Client: The target is a DUF6894 domain-containing protein from Lichenibacterium.

Target sequence: MARYYFDVQDGRGFHRDEIGDEFDSFEEAREQAQALLPDIAREELPDGDLHVITCDVRDESGRIIYRGKLTFEGTRDPPWVPRLD

Starting minibinder: MEAAEIFRLLFELLESLPPEEAERARELVRRNQIFIRRRLPLFEEALRMVRAGASAEEIERYMRREISRIKDPQLRARFRELLRYFIAAVRRRQ

Computed backbone of the complex, before any changes:
């Protein structure tokens, strides 16, 4: 069991996690980061055609050991769409 | 009030719960930190009401009203669970 910290960068800015949480393994901490990203997106979207959320998993030494990135990207009139004149 | 102080006071309040319940409540807070930080005025006011000696019923009514504004049903349910721990802790201190 070790402590991990979840730093978030999104459209509202940067949030450094000073509290952290304990997990039995890195894999469980990674899953927490993966669950957190859609929860944040659900609160922030819709928000234009480009929205990026990054969650960094940081260990007790302060090292970032995993980064999750969730991106929404919309494109109007994508180039493969046929156009009829 | 700063976010660190609000979390400190929240954890301090939750310590009044029985040990297993207190640990579950602290875990719930830690797992939902970002969403609590987005709603610091809610927790600041609730903690102010505790310090002012407001009844558990008054505090619950206030917090339930604010939590009802959360549109994501899963997040709203987690905040309602946190509310139960909060009010249980208030009652044990009173």
């Amino acid at each position: 069991m070790a402590r991990y910290y979840f730093d978030v960068q999104d459209g509202r800015g940067f949030h450094r996690d000073e509290i952290g949480d304990e997990f039995d393994s890195f894999e469980e901490a990674r899953e927490q980061a993966q669950a957190l990203l859609p929860d944040i997106a659900r609160e922030e979207l819709p928000d234009g055609d480009l929205h990026v959320i990054t969650c960094d998993v940081r260990d007790e030494s302060g090292r970032i050991i995993y980064r999750g990135k969730l991106t929404f990207e919309g494109t109007r009139d994508p180039p493969w769409v046929p156009r009829l004149d | 009030m700063e976010a660190a102080e609000i979390f400190r006071l929240l954890f301090e309040l939750l310590e009044s719960l029985p040990p297993e319940e207190a640990e579950r409540a602290r875990e719930l807070v830690r797992r939902n930190q970002i969403f609590i930080r987005r709603r610091l005025p809610l927790f600041e006011e609730a903690l102010r009401m505790v310090r002012a000696g407001a009844s558990a019923e008054e505090i619950e009514r206030y917090m339930r009203r604010e939590i009802s504004r959360i549109k994501d049903p899963q997040l709203r349910a987690r905040f309602r669970e946190l509310l139960r721990y909060f009010i249980a802790a208030v009652r044990r201190r009173q």

Consultant: All structures and effects on binding here come from computational predictions of the complex, not from measurements.

Client: The first mutant puts alanine in place of the binder's Gln33, lysine in place of Arg39 and glycine in place of Ala89. What happens?

Consultant: Gln33 hydrogen-bonds to target Asp17 and rests against Ile19, Arg39 forms a salt bridge with target Glu43, and Ala89 has no lasting contact. Computed binding goes down sharply, and no reliable bound arrangement emerges. Lost polar contacts or a helix loosened by glycine could be responsible, but the replacements cannot be separated.

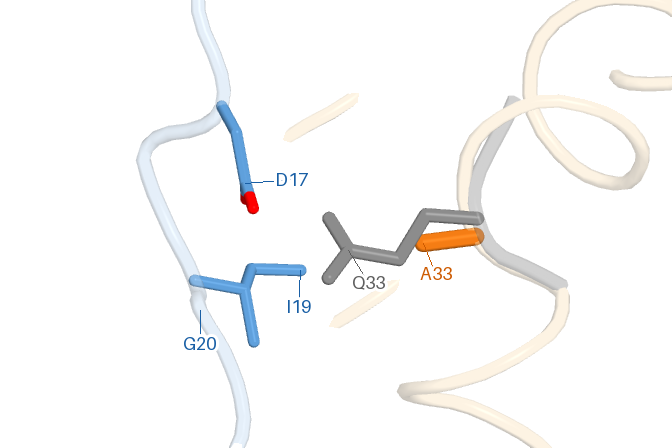
Alanine in place of Gln33, overlaid on the earlier pose, with the old side chain gray, the new one orange and target Asp17, Ile19 and Gly20 blue. Each close-up shows one of several predicted models, with close polar atoms joined by dashes; some don't hold up in repeat predictions, and the text doesn't count them.

Client: What about isoleucine in place of Arg31 and valine in place of Arg38?

Consultant: Both sit on binder helix 2. Arg31 pairs with target Asp21, and Arg38 with target Asp10, Glu43 and Glu44. The mutant is predicted to be very harmful, leaving the starting design as the incumbent. It has no convincing placement, probably because hydrocarbon side chains cannot replace those salt bridges.

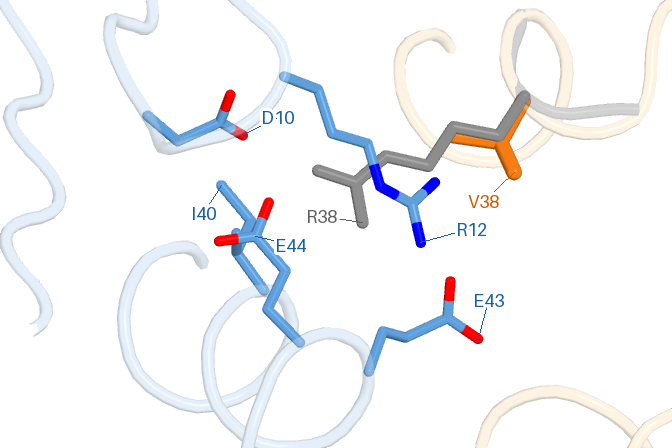
Valine in place of Arg38, overlaid on the earlier pose near target Asp10, Glu43 and Glu44.

Client: And serine in place of Gln33, with isoleucine in place of Leu75?

Consultant: Gln33 meets target Asp17 and Ile19, while Leu75, on helix 4, grazes target Glu43. Computed binding goes up, and this becomes the incumbent. Ser33 only brushes the old partners, Ile75 settles against Glu43, and binder Arg31 gains a backbone hydrogen bond with target Gln32. The glutamine's hydrogen bond seems dispensable, though either replacement could supply the gain.

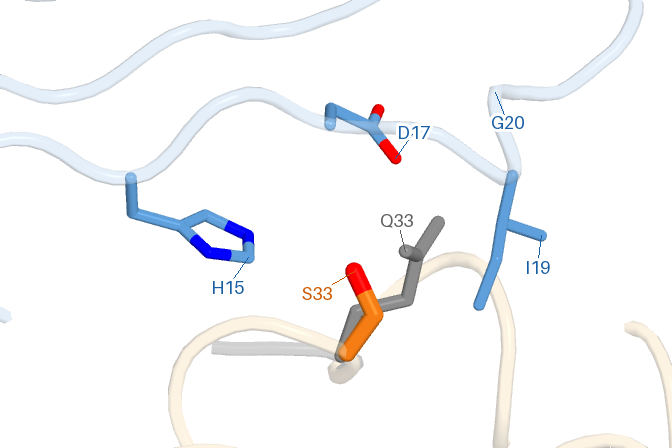
Serine in place of Gln33, beside target Asp17 and Ile19.

Client: How does tyrosine in place of Arg30 fare?

Consultant: Arg30, on helix 2, lies against target Ile19 and forms a salt bridge with Asp21, despite the target's positive Arg3 nearby. The replacement is computed to be unfavorable. Tyrosine still touches Ile19 and Asp21 but has no charge, suggesting that the salt bridge outweighs any repulsion from Arg3.

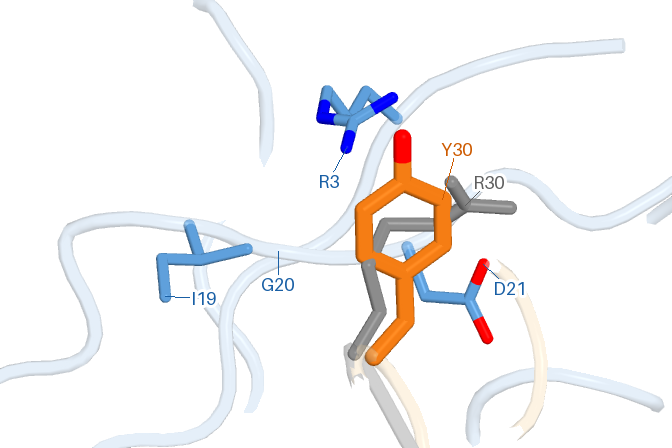
Tyrosine in place of Arg30, with target Arg3, Ile19 and Asp21.

Client: What does lysine in place of Arg38 do?

Consultant: Arg38 reaches target Asp10, Glu43 and Glu44 while lying against Arg12. Computed binding is about unchanged, so the incumbent stays. Lysine keeps the bridges to Asp10 and Glu44, although the Glu43 bridge goes and binder Arg37 leaves target His15. A long, positive side chain appears sufficient here.

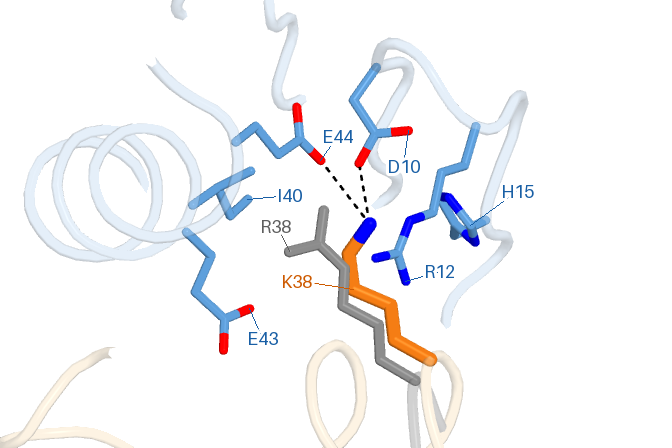
Lysine in place of Arg38, among target Asp10, Arg12, Glu43 and Glu44.

Client: Suppose we have leucine in place of Phe7, and histidine in place of both Arg31 and Ile34?

Consultant: Phe7, on helix 1, touches target Ile19. Arg31 contacts target Asp21, Phe23 and Gln32, and Ile34 sits against target Val8 and His15. This combination is predicted to be harmful. Leu7 retains its partner, His34 adds target Leu36, Ile40 and a hydrogen bond to Asp10, and binder Arg37 shifts from target His15 to Asp17. His31, however, holds only Gln32, so losing the Asp21 salt bridge may outweigh the additions.

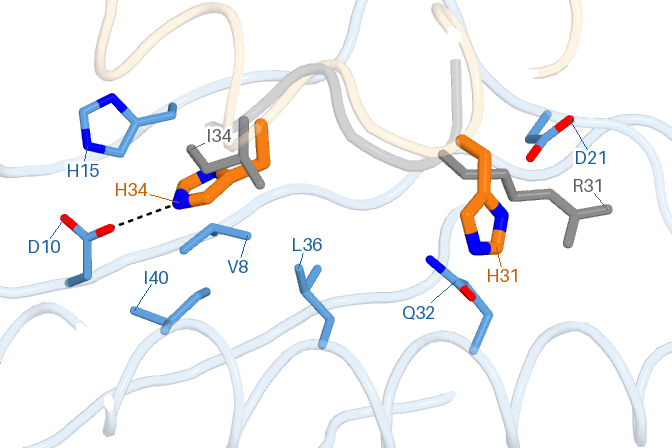
Histidines in place of Arg31 and Ile34, with target Asp10, His15, Asp21 and Gln32.

Client: And alanine in place of Arg38?

Consultant: That arginine still bridges to the target's Asp10, Glu43 and Glu44. Computed binding goes down steeply, with no dependable pose. Since lysine is tolerated, the likely cause is the loss of a positive charge that can reach this acidic cluster.

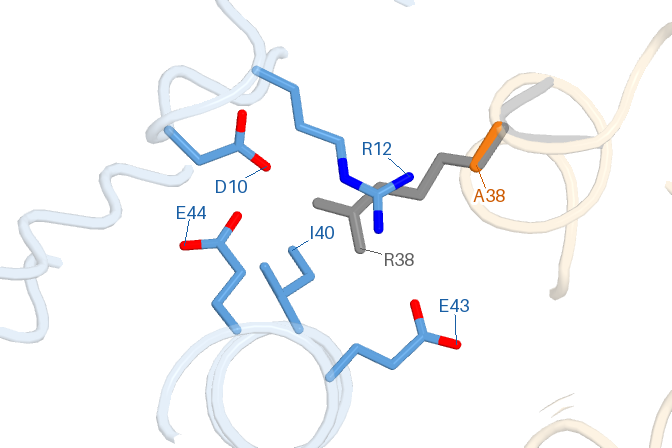
Alanine in place of Arg38, overlaid on the earlier pose beside target Asp10, Glu43 and Glu44.

Client: What comes of leucine in place of Arg30 and valine in place of Arg31?

Consultant: Both arginines pair with target Asp21, and between them they also touch its Ile19, Phe23 and Gln32. The mutant is computed to be strongly unfavorable. Its placement is too uncertain to read contacts from, but removing both positive partners of Asp21 plausibly releases this side of the interface.

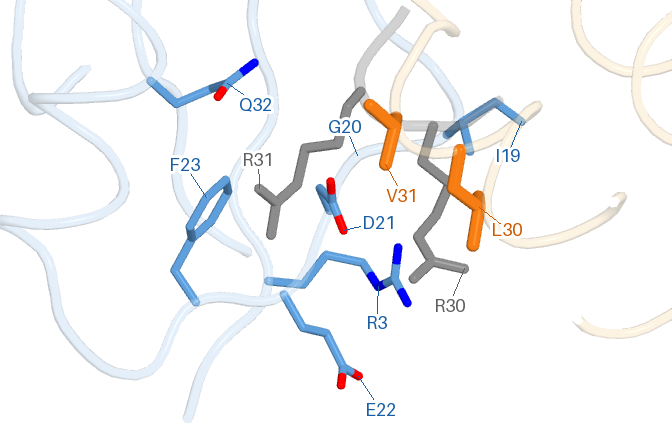
Leucine in place of Arg30 and valine in place of Arg31, near target Ile19, Asp21 and Phe23.

Client: What about tyrosine in place of Ile34?

Consultant: Ile34 projects from helix 2 onto target Val8 and His15. Tyrosine is predicted to be helpful and joins the incumbent. It keeps both contacts, reaches target Ile40 and hydrogen-bonds to Asp10. Binder Ser33 closes onto target Ile19, while Arg37 loses target His15 and Arg38 loses its bridge to Asp10. A larger ring with a polar tip seems to suit this hydrophobic patch edged with acids.

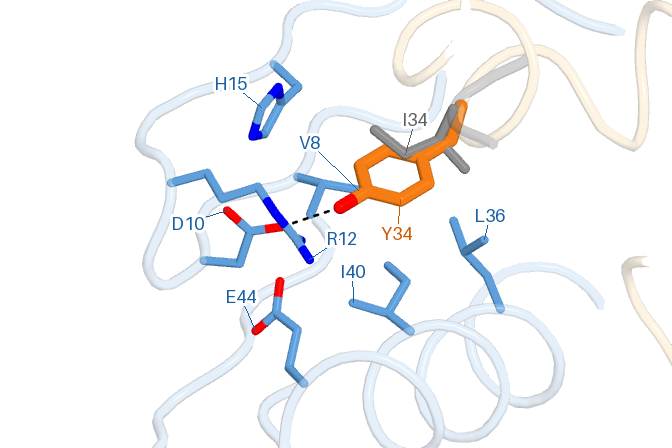
Tyrosine in place of Ile34, with target Val8, Asp10, His15 and Ile40.

Client: How about arginine in place of Lys71?

Consultant: Lys71 lies in a binder loop with no persistent target contact. The replacement is predicted to be harmless but brings no clear gain, and is not kept. Arginine finds no steady partner either, which fits the outcome.

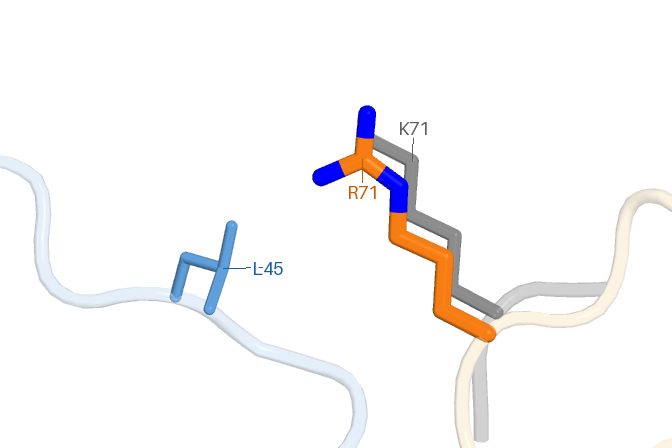
Arginine in place of Lys71, with target Leu45.

Client: And tryptophan in place of Gln74?

Consultant: Gln74, on helix 4, hydrogen-bonds to target Arg42. Computed binding goes down. Tryptophan leans against Arg42 without that bond, and its bulk apparently fails to compensate.

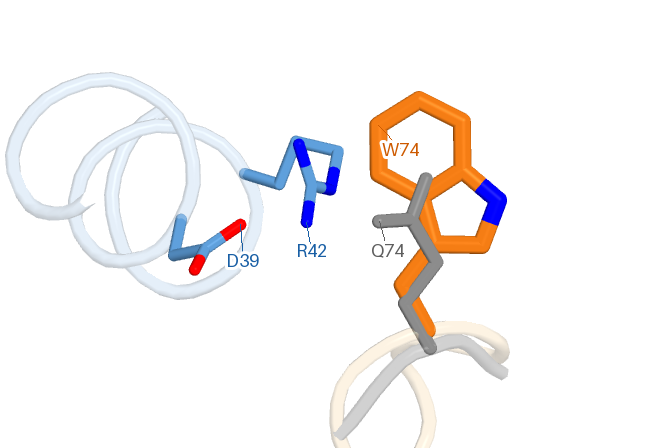
Tryptophan in place of Gln74, near target Asp39 and Arg42.

Client: Take phenylalanine in place of Tyr34, proline in place of Arg38 and histidine in place of Gln74. What then?

Consultant: Tyr34 bonds to target Asp10 from its hydrophobic patch, Arg38 now meets target Glu43 and Arg12, and Gln74 bonds to target Arg42. Together the replacements are predicted to be severely harmful. Phe34 and His74 touch the target without those hydrogen bonds, and Pro38 has no stable contact. Proline removes a charge and tends to break helices, making it the main suspect, although its effect is not isolated.

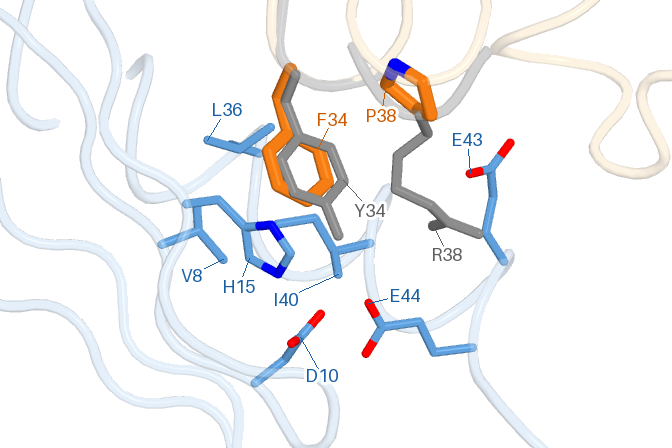
Phenylalanine in place of Tyr34 and proline in place of Arg38, with target Asp10, Ile40 and Glu43.

Client: What does serine in place of Asp72 do?

Consultant: Asp72, in the binder loop, forms a salt bridge with target Arg42. The change is computed to be unfavorable. Serine only skims target Arg42 and Glu43, so the negative charge probably helps hold the loop against the target.

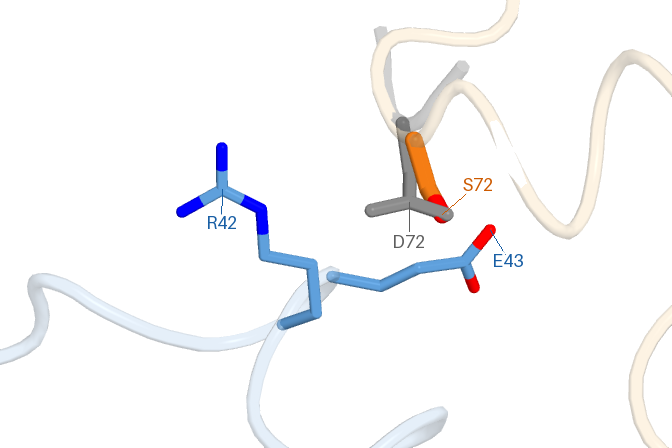
Serine in place of Asp72, beside target Arg42 and Glu43.

Client: And tyrosine in place of Arg78?

Consultant: From helix 4, Arg78 pairs with target Asp39, close to the target's like-charged Arg42. With tyrosine, computed binding goes down. The ring hardly reaches Asp39. As at binder position 30, relief from repulsion seems not to repay a lost salt bridge.

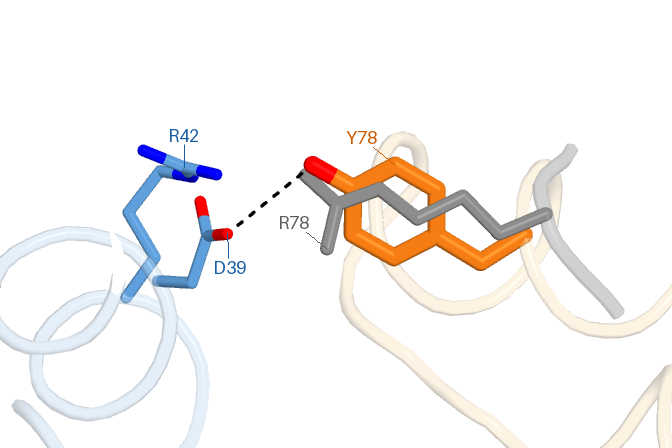
Tyrosine in place of Arg78, near target Asp39 and Arg42.

Client: What about tyrosine in place of Arg37?

Consultant: In the incumbent, this helix 2 arginine forms a salt bridge with target Asp17. The replacement is computed to be favorable and is carried forward. Tyr37 lies against target His15, while binder Arg31 shifts its packing from target Asp21 to Gln32. Arg37 changes partners between mutants, so its bridge may be worth less than a ring against the histidine.

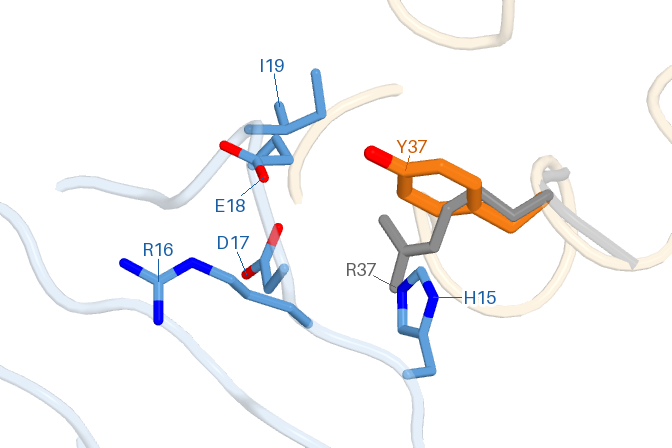
Tyrosine in place of Arg37, with target His15 and Asp17.

Client: Consider glutamate in place of Arg64, leucine in place of Ile70 and arginine in place of Lys71. How does that fare?

Consultant: Arg64 is on helix 3, the others are in the loop, and none touches the target steadily. Computed binding goes up, and all three enter the incumbent. Leu70 and Arg71 now lie against target Glu43, the backbones of Arg71 and Asp72 hydrogen-bond to it, and Arg71 also bonds to the backbone of target Leu45. Binder Tyr34 and Arg39 gain target Glu44, while Ile75 leaves Glu43. The loop seems to settle differently. Arg71 alone makes little difference in the earlier mutant, so its companions probably contribute.

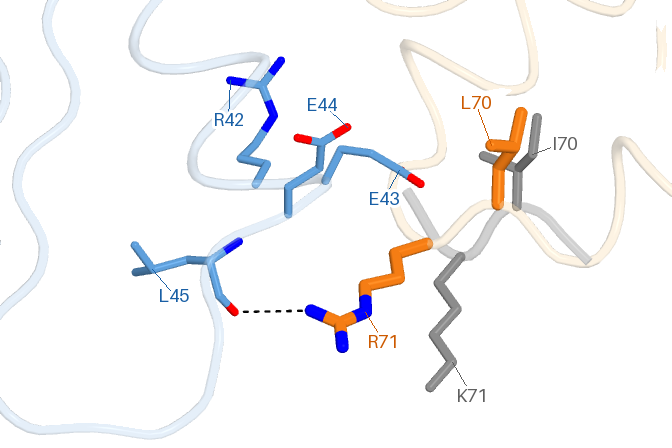
Leucine in place of Ile70 and arginine in place of Lys71, beside target Glu43 and Leu45.

Client: What happens with histidine in place of Phe35, serine in place of Asp72 and asparagine in place of Gln74?

Consultant: Phe35, on helix 2, covers target Leu36, Asp39, Ile40 and Glu43. Asp72 holds target Arg42 and Glu43, and Gln74 now only brushes Asp39 and Arg42. The mutant is predicted to be harmful. His35 retains just Leu36, the Arg42 salt bridge goes, and binder Tyr34 and Arg39 lose target Glu44. Ser72 and Asn74 both hydrogen-bond to Asp39, apparently too little to offset those losses.

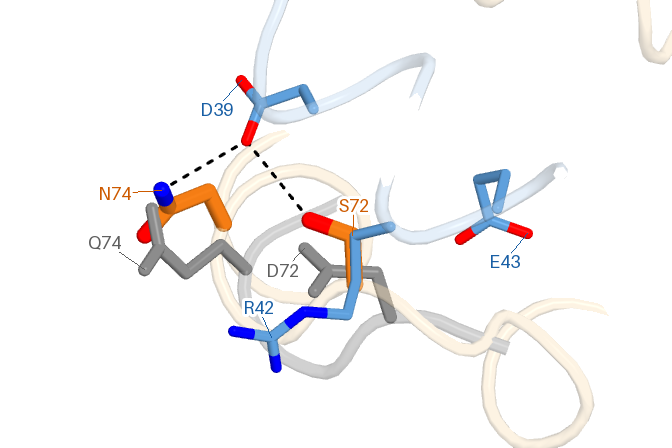
Serine in place of Asp72 and asparagine in place of Gln74, with target Asp39, Arg42 and Glu43.

Client: And histidine in place of Phe35 by itself?

Consultant: Phe35 covers that same stretch of target helix, from Leu36 to Glu43. Computed binding goes down by a large margin. Histidine touches Leu36 and hydrogen-bonds to target Asp39 but loses Ile40 and Glu43. Binder Tyr34 and Arg39 again lose target Glu44, and Leu70 leaves Glu43. A smaller, polar ring seems a poor fit here. The milder loss in the triple mutant suggests that Ser72 and Asn74 together partly compensate.

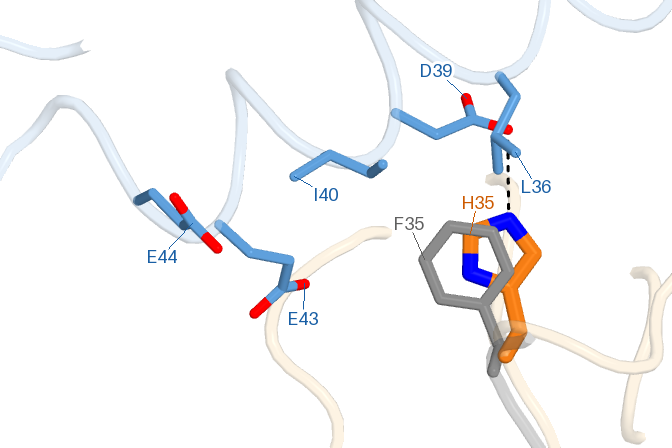
Histidine in place of Phe35, with target Leu36, Asp39, Ile40 and Glu43.

Client: Which design is best overall?

Consultant: The incumbent, whose computed binding is far above that of the start, with a confidently predicted interface. It carries Ser33, Tyr34, Tyr37, Glu64, Leu70, Arg71 and Ile75.

Final sequence: MEAAEIFRLLFELLESLPPEEAERARELVRRNSYFIYRRLPLFEEALRMVRAGASAEEIERYMEREISRLRDPQIRARFRELLRYFIAAVRRRQ

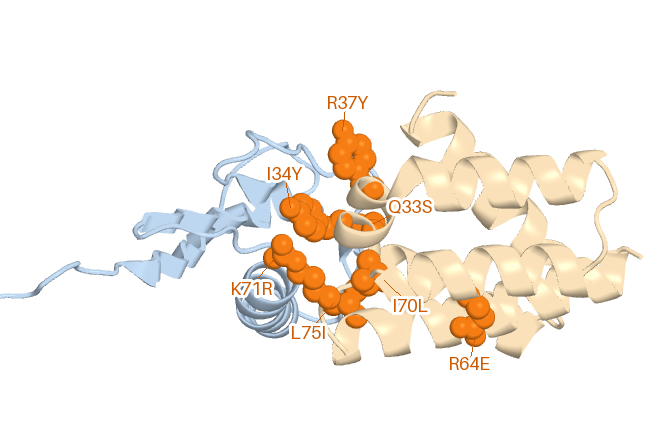
The final complex, with the target pale blue, the binder pale orange and side chains that differ from the start as orange spheres.

Client: So what does this target want from a binder?

Consultant: The predictions favor aromatic rings flanked by positive charges on binder helix 2. Tyr34 covers target Val8, His15 and Ile40 while offering its hydroxyl to a nearby acid, Phe35 covers target Leu36 and Ile40, and Tyr37 meets His15. Arginines at 30 and 31 face target Asp21, and Arg38 and Arg39 face the acids around target Glu43 and Glu44. Lysine is tolerated at 38, and a small serine suffices at 33.

Beyond that helix, they favor Asp72 opposite target Arg42, Arg78 opposite target Asp39, and a loop lying against Glu43, as seen when Glu64, Leu70 and Arg71 come together. They disfavor short, uncharged residues at 38, histidine at 35, tryptophan at 74, and giving up the salt bridges to target Asp21, Asp39 or Arg42.